# Minibinder variants against a bacterial glyoxalase

Target glyoxalase sequence: MDELYKTHGAFSWFELMTRDIAAAKDFYTKLFGWTTEDMPMEGGTYTVVKVKDKGVGGIMHMPPDAQGMPPMWGVYVTVDDVDATAKRAQELGGKIIMPPKDIPAVGRFCVIQDPQGATIAAISYVQM

Starting binder sequence: GKTKEEREFDKFVEAWIEDIEEVAKAIKEAGGDEELRRDLPLLLLFLLGQLAMMKYYFRESRR

Folding the sequences together gives this model.
Amino acid sequence: MDELYKTHGAFSWFELMTRDIAAAKDFYTKLFGWTTEDMPMEGGTYTVVKVKDKGVGGIMHMPPDAQGMPPMWGVYVTVDDVDATAKRAQELGGKIIMPPKDIPAVGRFCVIQDPQGATIAAISYVQM
Amino acid sequence: GKTKEEREFDKFVEAWIEDIEEVAKAIKEAGGDEELRRDLPLLLLFLLGQLAMMKYYFRESRR
Repeated sequence: MDELYKTHGAFSWFELMTRDIAAAKDFYTKLFGWTTEDMPMEGGTYTVVKVKDKGVGGIMHMPPDAQGMPPMWGVYVTVDDVDATAKRAQELGGKIIMPPKDIPAVGRFCVIQDPQGATIAAISYVQM
Repeated sequence: GKTKEEREFDKFVEAWIEDIEEVAKAIKEAGGDEELRRDLPLLLLFLLGQLAMMKYYFRESRR
């Protein structure tokens, strides 16, 4: 979805943190008809989730140091200006979990916690 | 042989892994600090997710 990567406010990527990648793949491919492609990474496998052969998100293991947390979905929202978004989030009562940071080959992102404690990432992409 | 782009990318991956390792250590050393115990695992998860996205998108850019 190339338009989502350029549209301020659009959800553009998601990641599931799970305790069992194989079980998650079985569940979600049967439920939603996703296809998957495994990619090696440090600490194990990243399973890219695809719709019509386009990567839209990923599935990965909960690391040992975060095992106290429940499995969860992380989501990324496209924004025009990550730095402006981070500043605005603080003005609105949010908390910056990760300050704006460049992601080589991808773009720039930050992680925000809303005033009720939910987390979300804001991201801008360089070339897609 | 690696290209200049591949060497620069590897440098970023190494630095990102160092950040991940530092956060993992901080989680183990957080003790009873309730805010750190809540915030550090979230930071770790996003750093790992970004490492994965970074590797995926770099691979795709070369196809």

The structures and binding effects described here, however plausible, were computed and never measured.

## L44G and A52L

With L44G and A52L, computed binding went down sharply from the starting design, the initial reference. Binder L44 had rested against target P63 and D65, and A52 against target M41 and Y46. The mutant could not be placed reliably, so lost packing and crowding were only possible explanations.

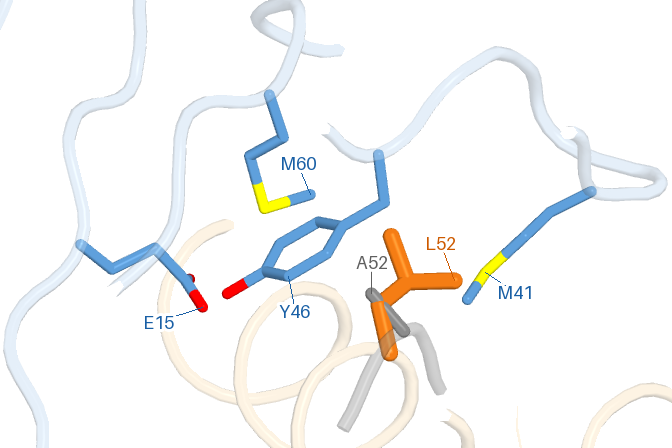
A52L near target M41, Y46 and M60, with the old side chain gray, the new one orange and target residues blue. Each close-up shows one of several predicted models, with close polar atoms joined by dashes; only those that persist from model to model count as bonds in the text.

## R38I and M53L

Predicted affinity fell with R38I and M53L. Binder R38 had sat near the similarly charged target K95, while M53 touched target W13 and Y76. Removing the repulsion might have been expected to help, but no dependable model of the complex emerged to explain the result.

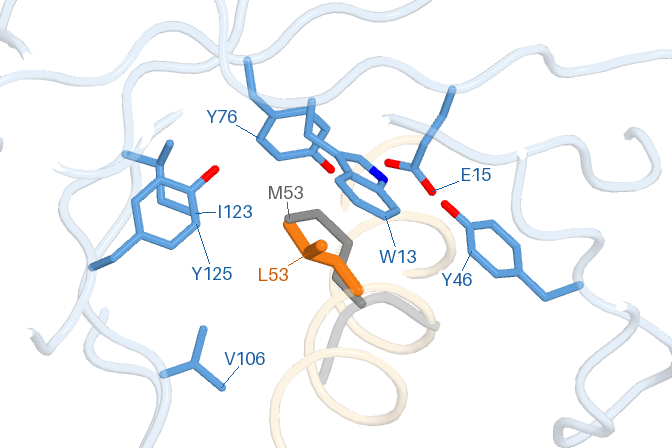
M53L among target W13, Y76 and I123.

## A24K and P41M

A24K with P41M raised predicted affinity greatly, and this mutant became the reference. Binder K24 lay against target D65, which alanine had only grazed. Binder M41 kept proline's partners, target A66 and M69. Removing a helical proline may have steadied helix 2, and lysine suited an acidic neighbor, but neither edit was tested alone.

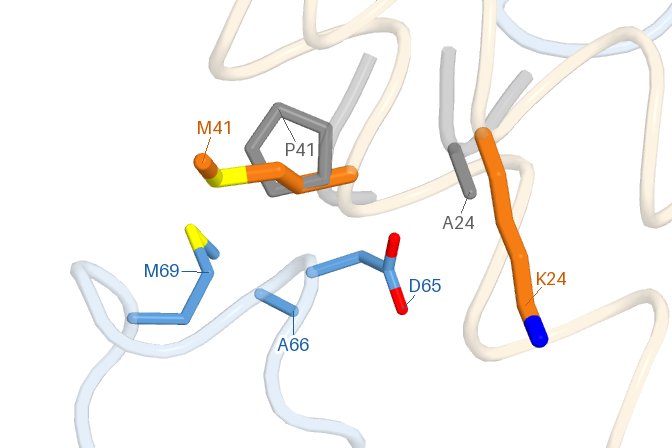
P41M and A24K beside target D65, A66 and M69.

## L43T

The L43T mutant was predicted to bind more tightly and was carried forward. Threonine touched target M98, as leucine had. Binder L42 gained target I97 and F46 gained target G74, although Y57 lost target W13. The smaller side chain perhaps let helix 2 settle against the target's strands.

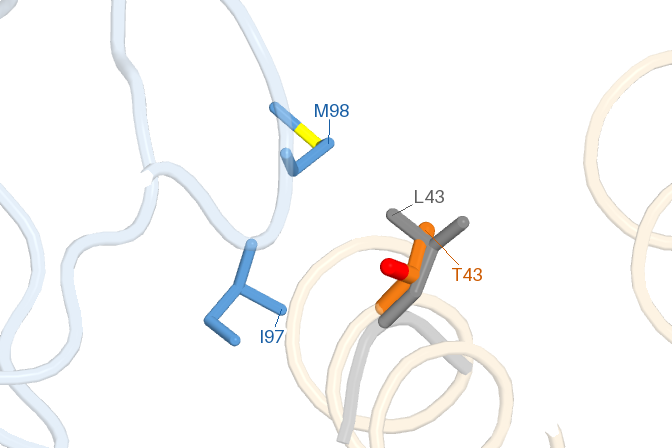
L43T next to target I97 and M98.

## D39P and L45F

Computed binding went down with D39P and L45F. Proline removed binder D39's salt bridge to target K95, and the bridge from binder E35 also disappeared. F45 kept target M17 but traded M62, P63 and A66 for E15, M60, M72 and G74. Lost charge pairing, helix strain or the ring's new position could have been responsible.

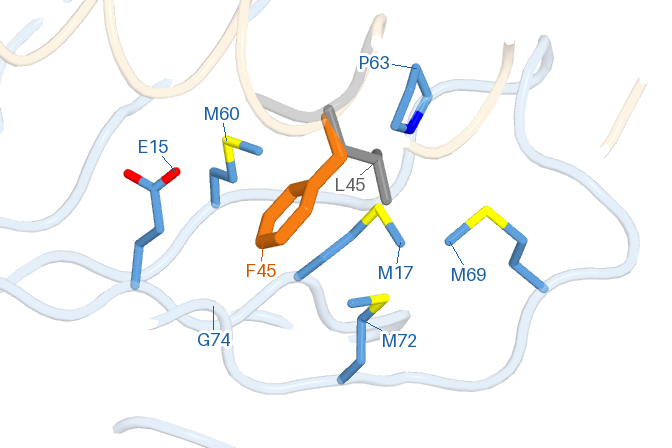
L45F among target E15, M17, M60 and M72.

## Q50Y and Y56V

The mutant carrying Q50Y and Y56V was predicted to bind far more weakly. Binder Y50 still hydrogen-bonded with target Y76, now through backbone, and added target I123. At binder position 56, valine lost target W13 and picked up target Y46. Binder Y57 also lost its hydrogen bond to target Y5. Crowding at 50 and lost aromatic packing at 56 were both plausible costs.

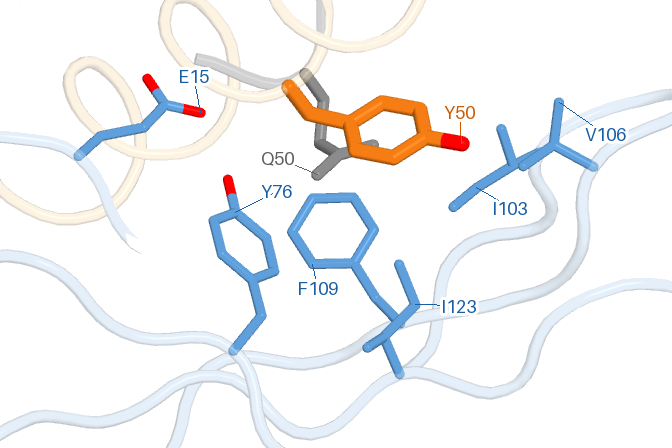
Q50Y with target Y76, I103, F109 and I123.

## L48I and Q50A

Predicted affinity rose with L48I and Q50A, and both entered the reference. Binder I48 kept target M60 and P63. A50 gave up the hydrogen bond to target Y76 but stayed against target I103 and F109. Elsewhere, binder W16 reached target D102, M53 reached target I123, and T43 hydrogen-bonded to the backbone of target I97. A small residue at 50 may have allowed a closer overall fit.

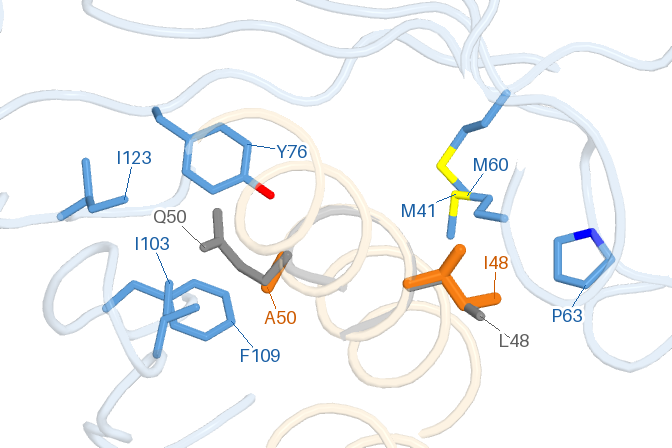
Q50A and L48I near target M60, P63, Y76, I103 and F109.

## L44K and L47V

L44K and L47V together sent computed binding down steeply. Binder K44 stayed beside target P63 and formed a salt bridge with target D65, but binder K24 lost its contact there. L47 had leaned on target M98 and K101, whereas valine scarcely reached the target. The new charge pair apparently could not offset poorer nonpolar packing.

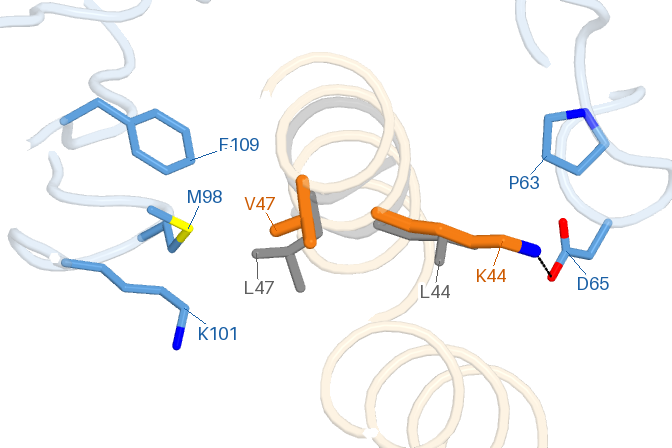
L44K and L47V beside target P63, D65, M98 and K101.

## L45Y and F46P

A large fall in predicted affinity followed L45Y and F46P. Binder F46 had spanned target G74, Y76, V111, T119 and A121, while proline reached only F109 and V111. Binder Y45 exchanged target M62 and A66 for M72. Proline probably left a hydrophobic site underfilled and disturbed the helix, though the tyrosine may also have contributed.

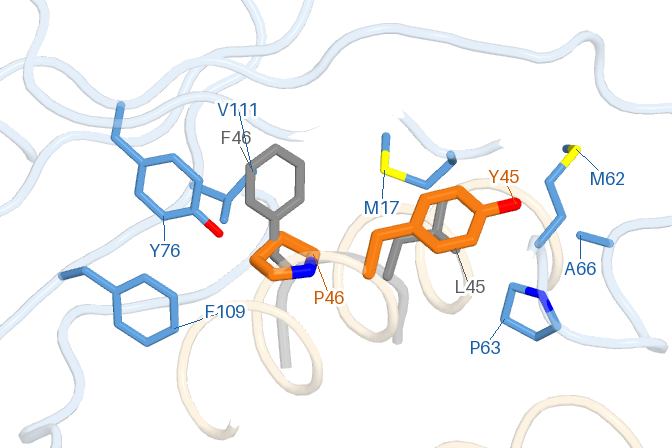
L45Y and F46P among target M17, P63, Y76, F109 and V111.

## F46V and L51D

With F46V and L51D, the binder was predicted to bind much more weakly. Valine at 46, like proline, touched only target F109 and V111, again suggesting a need for the large ring. Binder D51 remained against target M41, putting a charge where leucine had offered a nonpolar surface, which could have added to the loss.

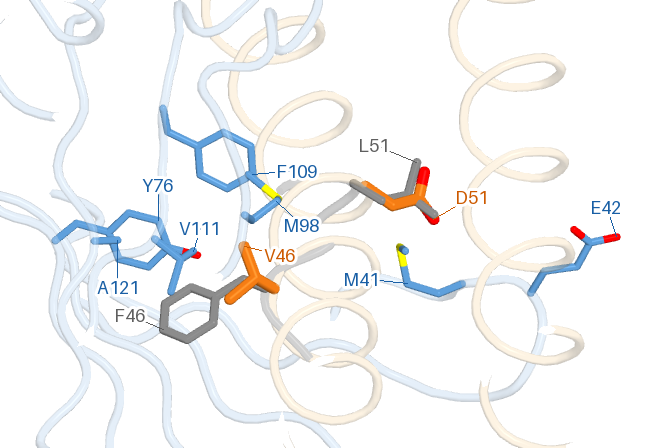
F46V and L51D with target M41, E42, F109 and V111.

## F12Y and D39L

F12Y and D39L lowered predicted affinity. Binder Y12 met target P104 just as phenylalanine had. L39 made only glancing contact and could not replace aspartate's salt bridge to target K95, and binder E35 lost its bridge too. As in the D39P mutant, this pointed to a role for an acid at 39.

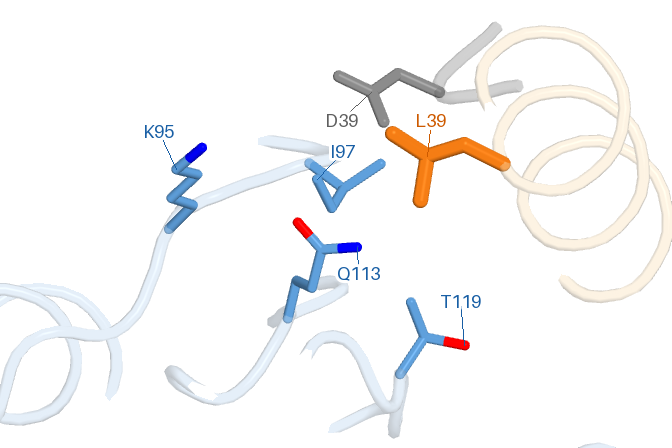
D39L near target K95, I97, Q113 and T119.

## F12D and Y57F

Computed binding went up with F12D and Y57F, making this mutant the reference. Binder D12 still touched target P104. F57 lost the hydrogen bond to target Y5 and the contact with M128, but kept its ring against Y5 and V106 and added W13 and Y125. This aromatic patch may have suited a ring without a hydroxyl, although the share due to F12D was unknown.

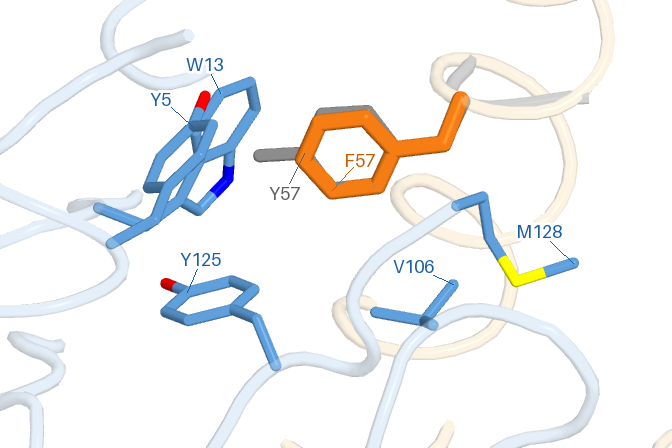
Y57F among target Y5, W13, V106 and Y125.

## I27F and A52I

The I27F and A52I mutant was predicted to bind more weakly. Binder F27 reached target D65, A66 and M69, where isoleucine had only brushed D65. I52 kept target Y46 but swapped target M41 for G58. Binder K24, L42 and L44 lost target D65, M69 and P63, respectively, so the added bulk seemed to displace existing packing.

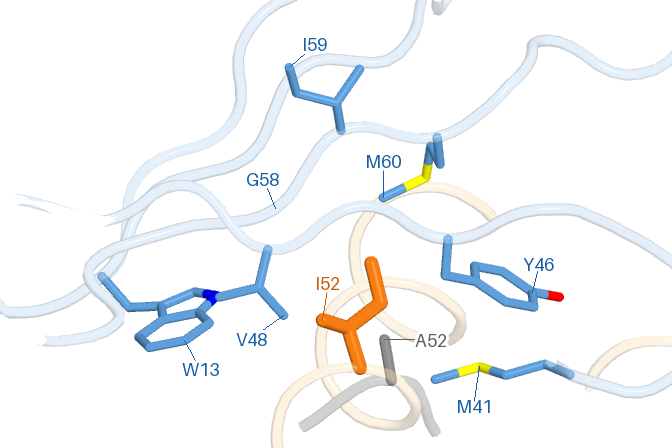
A52I beside target M41, Y46 and G58.

## W16F and T43I

W16F and T43I left computed binding about level, and neither was kept. The smaller ring at binder position 16 held target K101 and P104 but lost D102, I103 and F109. Binder I43 touched target I97 as well as M98. The effects may have cancelled, or both may have been small.

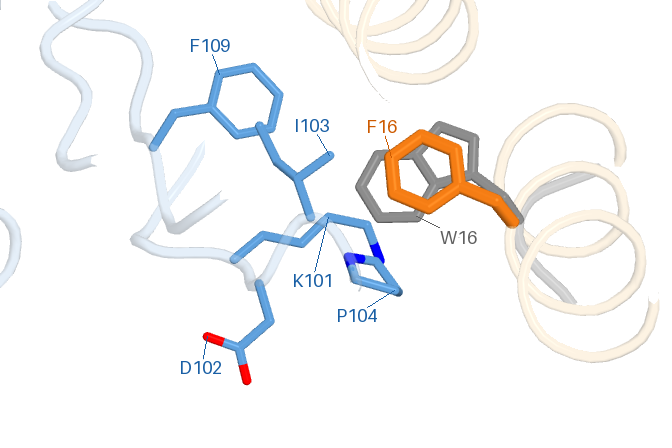
W16F with target K101, D102, I103, P104 and F109.

## D39E and I48L

Predicted affinity hardly moved with D39E and I48L, so the reference stood. Binder E39 preserved the salt bridge to target K95, while L48 kept target P63 and lost M60. This tolerance of leucine hinted that Q50A had mattered more than L48I earlier, without proving it.

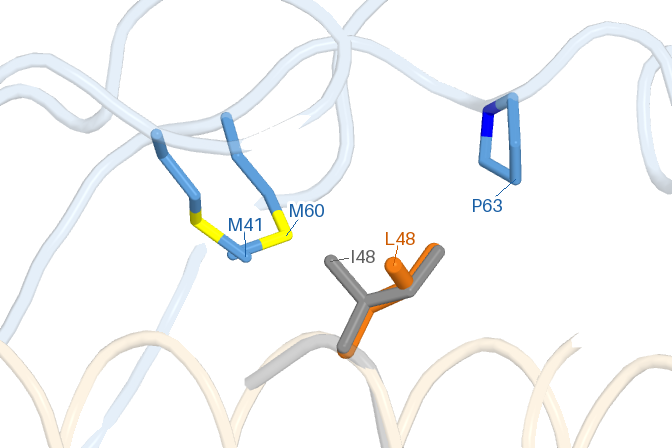
I48L near target M41, M60 and P63.

## D39E

On its own, D39E left computed binding essentially unchanged and was not adopted. Glutamate maintained both the salt bridge to target K95 and the contact with target I97. Charge appeared to matter more here than side-chain length.

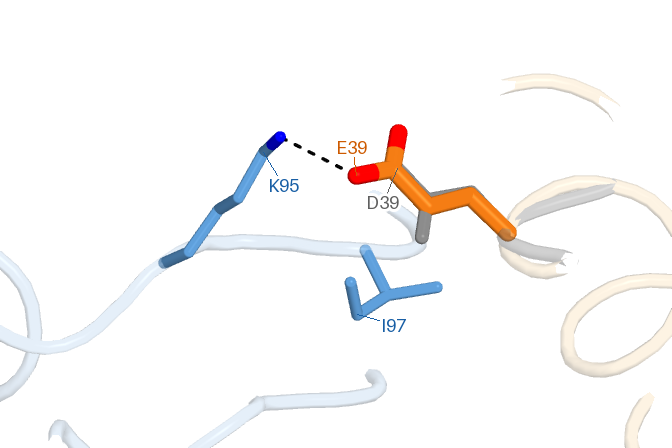
D39E next to target K95 and I97.

## M41Q and I48L

The mutant with M41Q and I48L was predicted to bind about as tightly as the reference, which was retained. Binder Q41 kept target A66 and M69 and added a hydrogen bond to the backbone of target D65. L48 touched target M60 and P63, as isoleucine had. Methionine itself therefore seemed dispensable at binder position 41.

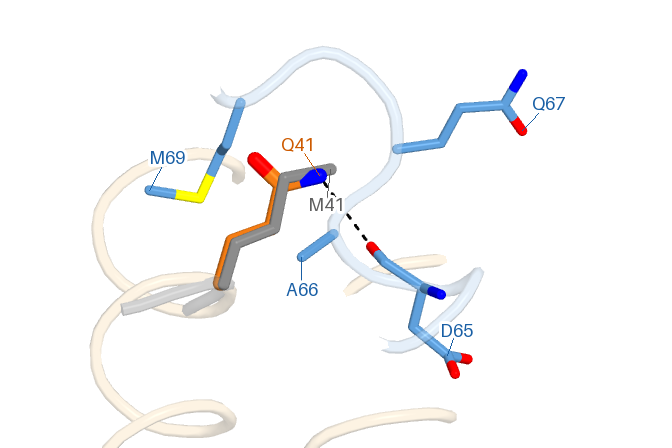
M41Q beside target D65, A66 and M69.

## The best design and what the predictions favored

The best design carried F12D, A24K, P41M, L43T, L48I, Q50A and Y57F, and was predicted to bind far more tightly than the start.

Final binder sequence: GKTKEEREFDKDVEAWIEDIEEVKKAIKEAGGDEELRRDLMLTLLFLIGALAMMKYFFRESRR

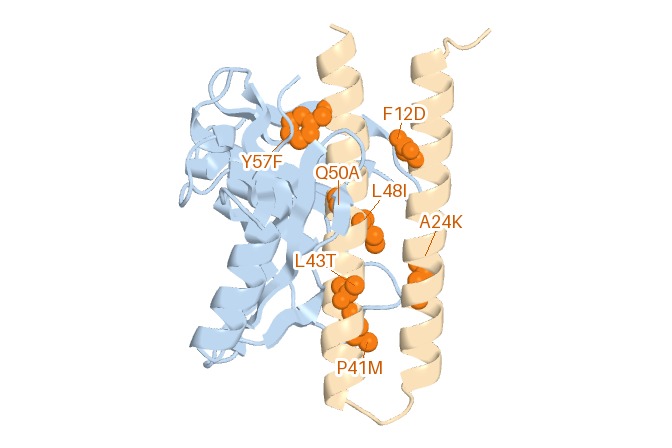
The final complex, with the target pale blue, the binder pale orange and side chains that differ from the start as orange spheres.

The predictions favored a largely hydrophobic face on binder helix 2, though paired edits left most individual preferences as inferences. At its center, F46 lay against target Y76, V111 and A121, flanked by leucines at binder positions 42, 44, 45, 47 and 51. Binder M53, Y56 and F57 covered the aromatic patch around target W13. Small residues suited binder positions 50 and 52, threonine suited 43, and either isoleucine or leucine served at 48.

Toward the edges, the models favored an acid at binder position 39 facing target K95, methionine or glutamine at 41, and lysine at 24 near target D65. Binder D19 and R59 made further salt bridges to target K101 and E37. The predictions argued against prolines in helix 2, smaller side chains at 46, 47 or 56, extra bulk at 45, 50 or 52, and charged replacements for L44 or L51.